User: How does this nanobody sit on its target, a DUF177 domain-containing protein from Campylobacterota?

Target: MKIVFDKIGSTAKPFELEVRGIQMAGILQKSGYHRVLLDANVYGQLELDCDRCGVTYTSPADYALKLTLSDMFSEDKDDLDIIEFLDGVIDLTYILESEINALKESYHYCSKCDDSDEDFEIEY

Starting nanobody: DVQLVESGGGLVQPGGSLRLSCAASGFTSSIPRMGWFRQAPGKEREFIGAIIIKYGVAWYAYSEKGRFTISRDNSKNTLYLQMNSLRPEDTAVYYCAAATQEYGFLVNIDYWGQGTLVTVSS

Co-folded model of the target and the binder:
């Protein structure tokens, strides 16, 4: 789902999309000079494979996502939440895919394997 | 005193429709998120869906997509659940919920209603 940056005005524009069972629903709204606010909720069940036992399991996603989007290169080094779309086209699918990939990097073990402290290996 | 009061439950035939209401009162500011849950006898409480009250943008548990619609009327501080194509499996107590925080809905529910019973039976 792509939205032209210049079509986002001061009136909140609703959006919703789903990728791999994860929903992102919210608004885009002009927030300043060459800036658009994304204000959304991310919700769903992420399908994962346990790195220890190999079973397929699900992990919930349920959080608010607030981002600043810009169609200009920012010289401000202090704002880690700015996402740049220099071609002037906001790619919401890219944003949601990035969130899903970050969630997958956070999960390595299912709940059974993660709670199994008695199997802790000692370094030599 | 903060209150959520559900109404509109009752007996309905399979294939029928029902609209539930949840009146919110006693809040000092707008409620960022509200949602619906249900609990059938002998089962855990199940999430149906939620809404960003300010914008009217809703999301749903996967199993409920297409039959149920969440909406709101901010002038009345009222949340709605429109249920269509009802089945006996939809028989449950339906709960309204509110979260006063803007991040995460399911883990930040601050207020629950008392519930309204929906029975889907011939």
């Amino acid at each position: 789902m792509k939205i032209v940056f210049d079509k986002i005005g001061s009136t909140a524009k609703p959006f919703e999309l789903e990728v791999r069972g994860i929903q992102m629903a919210g608004i885009l709204q002009k927030s300043g000079y060459h800036r658009v606010l994304l204000d959304a909720n991310v919700y769903g069940q992420l399908e994962l494979d346990c790195d220890r036992c190999g079973v397929t399991y699900t992990s919930p996603a349920d959080y608010a996502l607030k981002l600043t989007l810009s169609d200009m290169f920012s010289e401000d080094k202090d704002d880690l939440d700015i996402i740049e779309f220099l071609d002037g086209v906001i790619d919401l699918t890219y944003i949601l895919e990035s969130e899903i990939n970050a969630l997958k990097e956070s999960y390595h073990y299912c709940s059974k394997c993660d709670d199994s402290d008695e199997d802790f290996e000692i370094e030599y | 005193d903060v209150q959520l009061v559900e109404s509109g439950g009752g007996l309905v035939q399979p294939g029928g429709s029902l609209r539930l209401s949840c009146a919110a009162s006693g809040f000092t500011s707008s409620i960022p998120r509200m949602g619906w849950f249900r609990q059938a006898p002998g089962k855990e409480r199940e999430f149906i869906g939620a809404i960003i009250i300010k914008y009217g943008v809703a999301w749903y548990a996967y199993s409920e997509k297409g039959r149920f619609t969440i909406s709101r009327d901010n002038s009345k501080n009222t949340l709605y659940l429109q249920m269509n194509s009802l089945r006996p499996e939809d028989t449950a107590v339906y709960y309204c919920a509110a979260a006063t925080q803007e991040y995460g809905f399911l883990v930040n529910i601050d207020y629950w209603g008392q519930g309204t019973l929906v029975t889907v039976s011939s």

Reply: It lies across the target's strands, mainly using CDR2 and CDR3. Numbering is sequential along each chain. In CDR2, Tyr55 rests against target Ala12 and Ile27, Val57 against Ala25 and Gly26, and Trp59 against Asn41 and Tyr43. In CDR3, Glu102 pairs with target Lys66 but lies near the like-charged Asp39, while Phe105 and Leu106 make backbone hydrogen bonds to target Asp62. CDR1 and the framework add further contacts.

The structures are predictions, and the verdicts on binding are computed from them, not measured.

User: What does V107T do?

Reply: It is predicted to be helpful, and this variant becomes the parent. Valine and threonine at this CDR3 position both only graze target Asp62, so the contacts don't explain the gain.

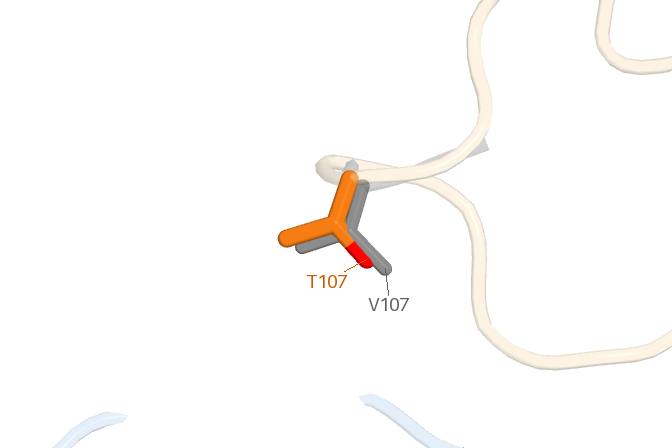
V107T, with no target residue near enough to draw; close-ups show old side chains in gray, new ones in orange and target residues in blue. Throughout, dashed lines are the polar contacts of just the one model drawn; only those that persist from model to model count as bonds in the text.

User: And L106P?

Reply: The prediction is that it is very harmful. Binder Leu106 lies against target Asp62 and makes a backbone hydrogen bond to it, whereas the variant has no reliable placement. Proline lacks an amide hydrogen and restricts the backbone, which may disrupt that pairing.

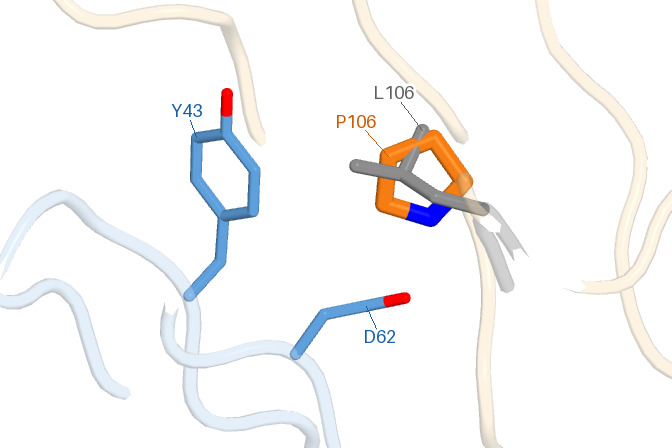
L106P overlaid on the parent's pose, with target Tyr43 and Asp62.

User: What about I53V together with L106P?

Reply: This pair is predicted to be very harmful. Ile53 in CDR2 has no lasting target contact in the parent, and the variant's pose is uncertain. The proline alone is enough to account for the loss.

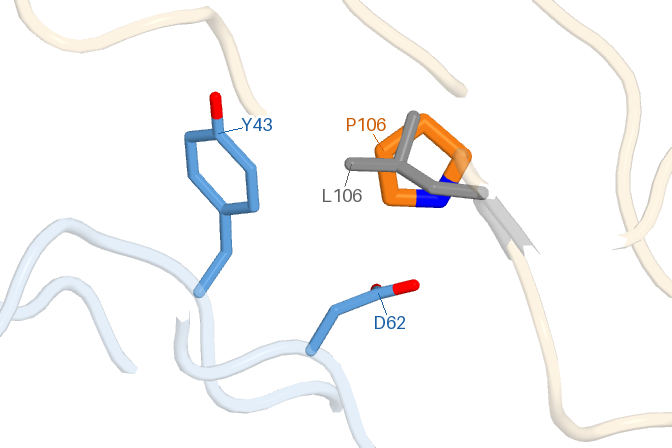
L106P from this pair, overlaid on the parent's pose beside target Tyr43 and Asp62.

User: How do V57W and F105N fare together?

Reply: They come out as very harmful in the prediction, with no dependable pose. Binder Val57 fits against the small target residues Ala25 and Gly26, where tryptophan may be too bulky. But binder Phe105, with its backbone bond to target Asp62, also changes, so neither substitution can be singled out.

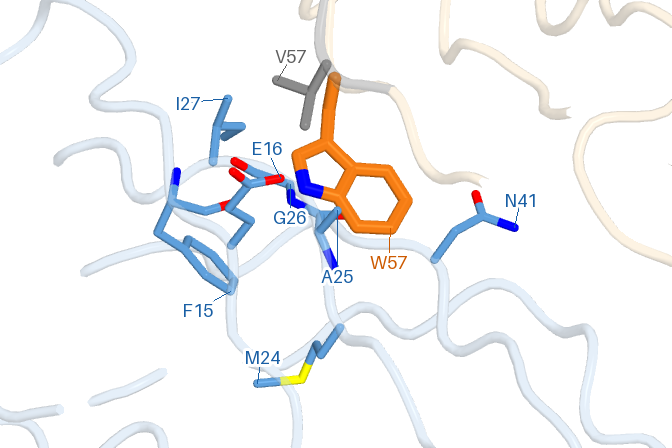
V57W on the parent's pose, with target residues including Ala25, Gly26 and Ile27.

User: What happens with Y55D?

Reply: It is predicted to be harmful. In the parent, Tyr55 lies against target Ile27 and Asp39 and hydrogen-bonds to Asp39. The new aspartate holds no steady contact, and the nanobody sits differently. Losing the ring and bringing a negative charge toward Asp39 are plausible causes.

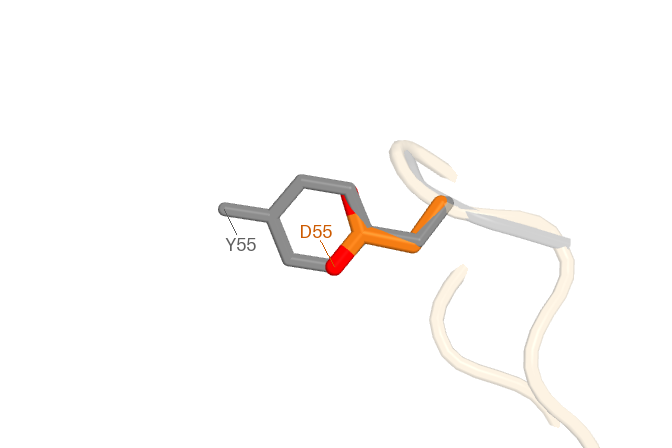
Y55D with the parent overlaid on the variant's pose and no target residue near enough to draw.

User: And E102D with L106P?

Reply: A very harmful effect is predicted, and the binder cannot be placed with confidence. Shortening binder Glu102 might strain its salt bridge to target Lys66, but the proline masks whatever E102D does.

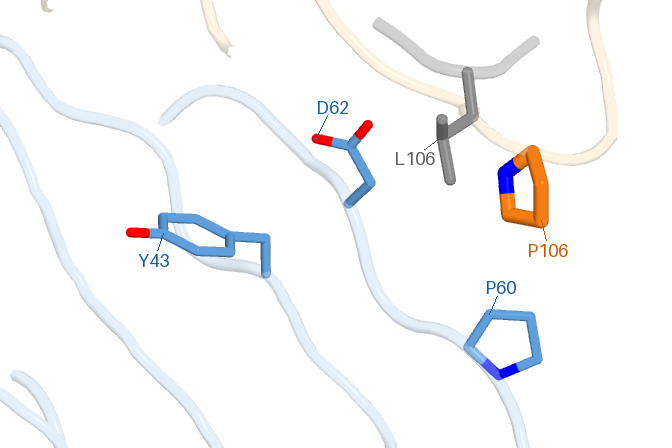
L106P with target Tyr43, Pro60 and Asp62.

User: What of W59K plus F105Q?

Reply: Together they are predicted to be very harmful. Lysine removes the broad ring covering target Asn41 and Tyr43, while glutamine alters a residue whose backbone bonds to target Asp62. No trustworthy pose emerges, and either change could be responsible.

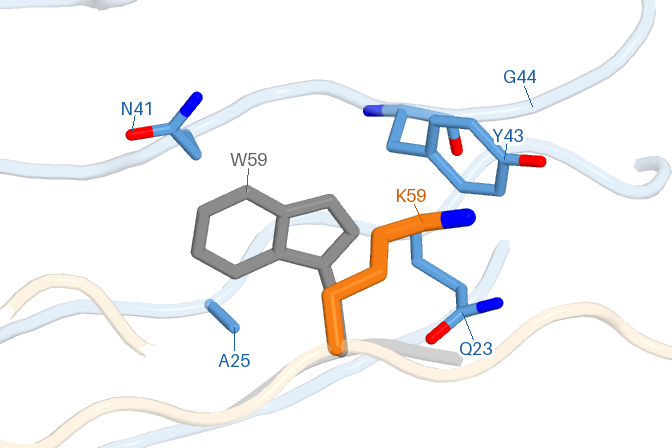
W59K on the parent's pose, with target residues including Asn41 and Tyr43.

User: How about I52Y and Y55K?

Reply: This combination is modelled as very harmful, leaving the pose unresolved. Ile52 in CDR2 sits against target Ala40, where tyrosine may crowd. Lysine at binder position 55 could in principle pair with target Asp39, but gives up the ring against Ile27. Their effects can't be separated.

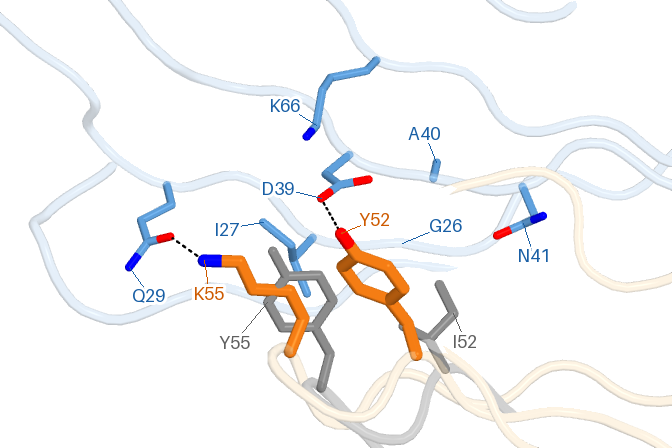
Y55K and I52Y, with target residues including Ile27, Asp39 and Ala40.

User: What does G104F do?

Reply: It is predicted to be very harmful. Gly104 in CDR3 skims target Asn41, Asp62, Tyr63 and Ala64, and the variant finds no convincing fit. There may be no room for a ring, or the loop may need glycine's flexibility.

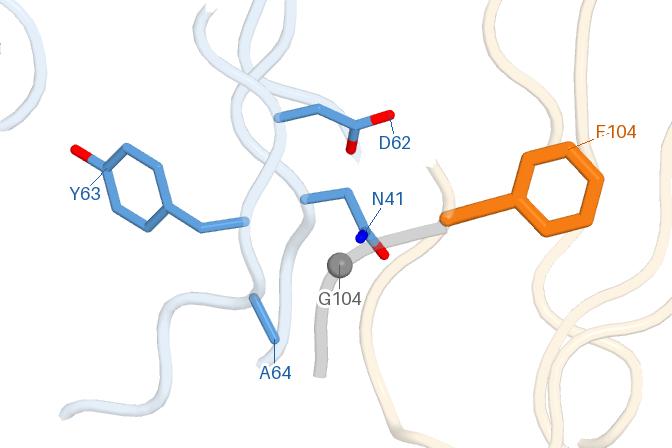
G104F with target Asn41, Asp62, Tyr63 and Ala64.

User: And I53V with D110A?

Reply: The pair is predicted to be helpful, and both join V107T in the parent. Neither position 53 in CDR2 nor 110 in CDR3 touches the target consistently, before or after. The contacts offer no explanation, and neither substitution can take the credit alone.

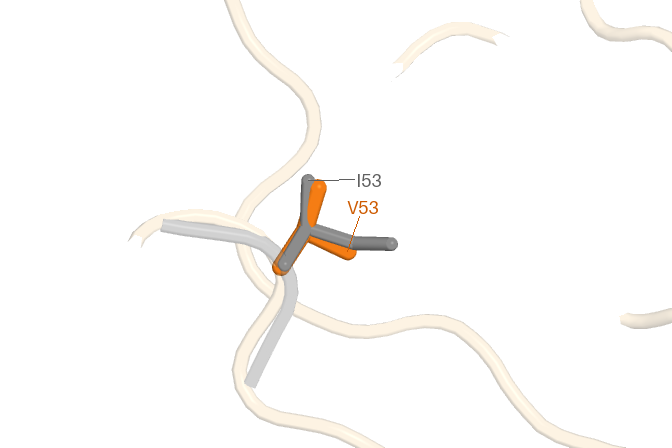
I53V, with no target residue near enough to draw.

User: What about V57H?

Reply: Histidine here is predicted to be very harmful. Valine's fit against target Ala25 and Gly26 gives way to an uncertain pose. This patch seems to suit a compact, nonpolar side chain, which is also consistent with the variant containing V57W.

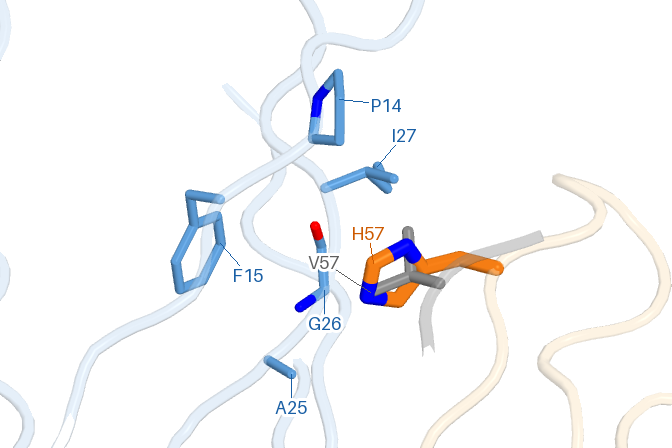
V57H with target Pro14, Phe15, Ala25, Gly26 and Ile27.

User: How does F105Y fare?

Reply: It is very harmful, according to the prediction, and yields no reliable pose. Tyrosine adds only a hydroxyl, and the parent's bond to target Asp62 runs through the backbone, so the contacts leave this large loss unexplained.

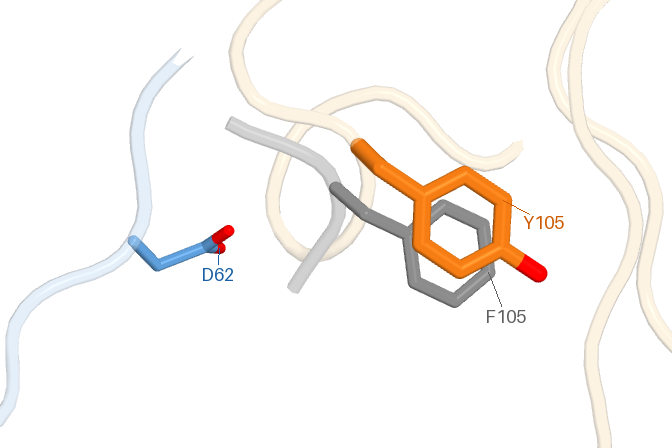
F105Y with target Asp62.

User: And A58V?

Reply: It is expected to be very harmful. Ala58 in CDR2 only brushes target Ala25, yet the variant has no settled placement. A branched side chain might displace its binder neighbours, Val57 and Trp59.

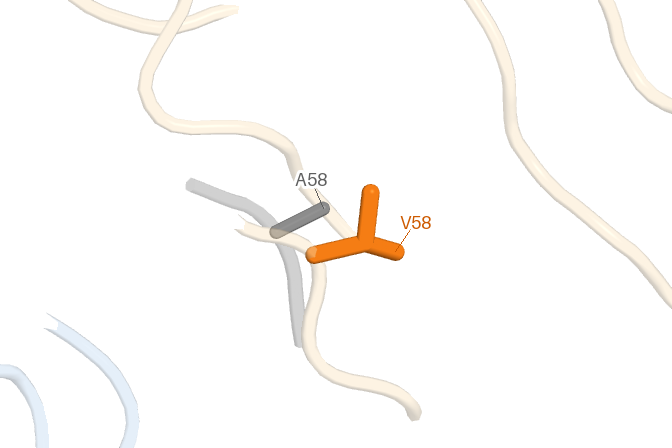
A58V, with no target residue near enough to draw.

User: What happens with W59H?

Reply: The prediction marks it as very harmful. Tryptophan spans target Asn41 and Tyr43, while the histidine variant cannot be placed reliably. Histidine, like the earlier lysine, probably offers too little flat surface.

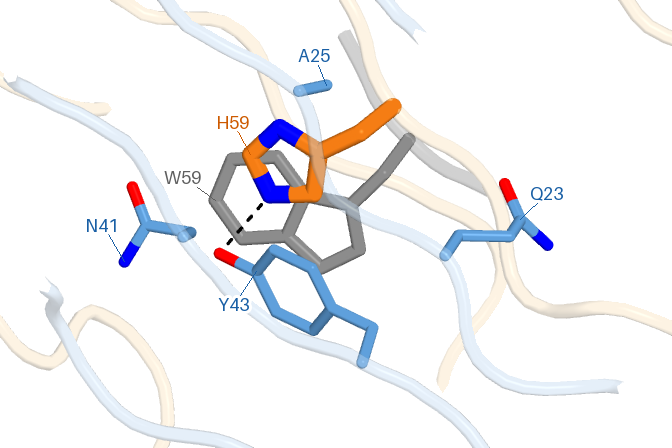
W59H with target Gln23, Ala25, Asn41 and Tyr43.

User: What about Y55R with L106R?

Reply: These are predicted to be very harmful together. In the current parent, Tyr55 meets target Ala12, Ile27 and Asp39, and Leu106 meets Asp62. Although each arginine replaces a residue beside an acidic group, no clear pose results. Lost packing at either site may outweigh any charge attraction.

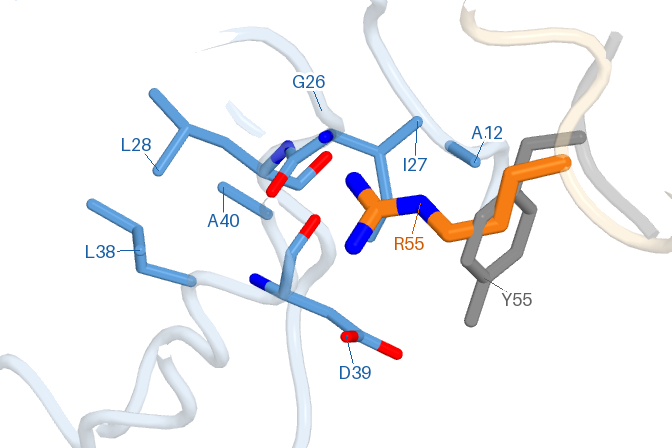
Y55R on the parent's pose, with target residues including Ala12, Ile27 and Asp39.

User: And F105K with L106Y?

Reply: The computed effect is very harmful. Both original residues make backbone bonds to target Asp62, and the variant's placement is doubtful. Their side chains may help position the loop, though this pair doesn't show which matters more.

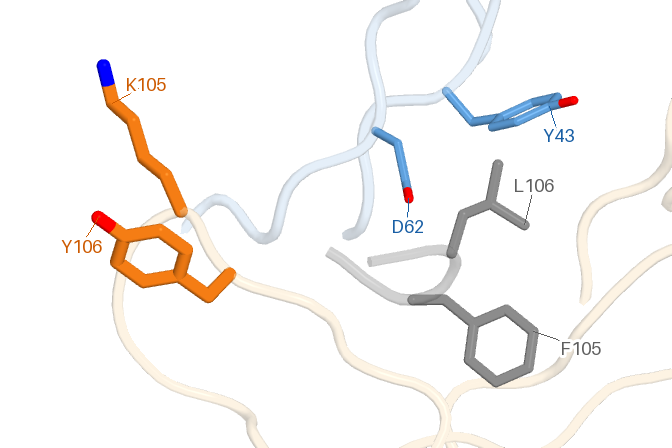
L106Y and F105K on the parent's pose, with target Tyr43 and Asp62.

User: What does Y103G do?

Reply: It is predicted to be very helpful and is carried forward. Tyr103 in CDR3 makes only glancing contact with target Asn41 and Ala64, whereas Gly103 forms a backbone hydrogen bond to Asn41. Binder Ile52 also gains packing against Asn41, while Tyr55 loses its contact with target Ala12. Removing the ring probably lets the loop settle closer to the strand.

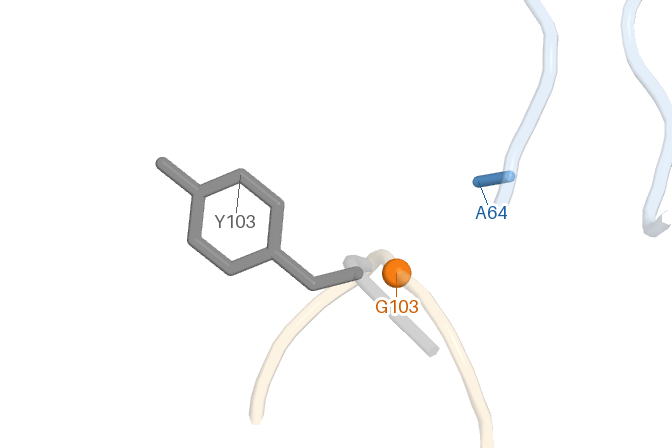
Y103G with target Ala64.

User: Which design is best overall?

Reply: The variant carrying I53V, Y103G, V107T and D110A. Its predicted binding is far better than the starting design's, and its interface is modelled with confidence.

Final nanobody: DVQLVESGGGLVQPGGSLRLSCAASGFTSSIPRMGWFRQAPGKEREFIGAIIVKYGVAWYAYSEKGRFTISRDNSKNTLYLQMNSLRPEDTAVYYCAAATQEGGFLTNIAYWGQGTLVTVSS

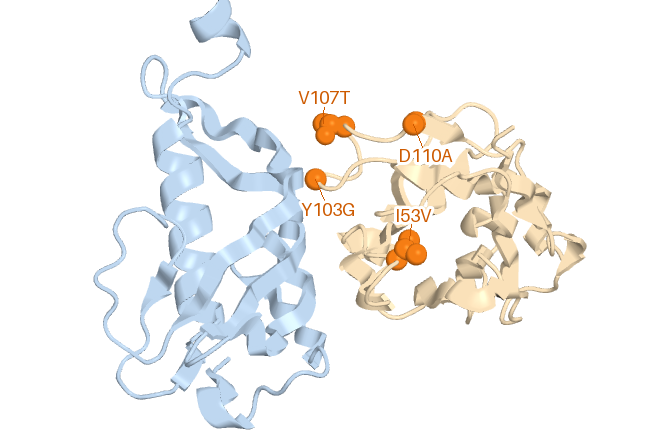
The final complex, with the target pale blue, the binder pale orange and side chains that differ from the start as orange spheres.

User: What does this target want from a binder?

Reply: The predictions favor a close fit of CDR2 to the target's strands: Ile52 against Ala40 and Asn41, a tyrosine at 55 against Ile27 and Asp39, a compact valine at 57 over Pro14, Ala25 and Gly26, and a broad tryptophan at 59 over Asn41 and Tyr43. Position 58 does better as alanine than as valine.

In CDR3, they favor glycines at 103 and 104 followed by Phe105 and Leu106, a stretch that makes backbone hydrogen bonds to target Asn41 and Asp62. Binder Glu102 keeps its salt bridge to target Lys66. Binder Arg33, Phe47, Tyr60 and Lys65 contact target Asn41, Tyr43, Gln23 and Glu18 respectively, though no variant tests them.

The predictions argue against proline at binder position 106, added bulk at 57, 58 or 104, aspartate at 55, a smaller ring at 59, and even an extra hydroxyl at 105.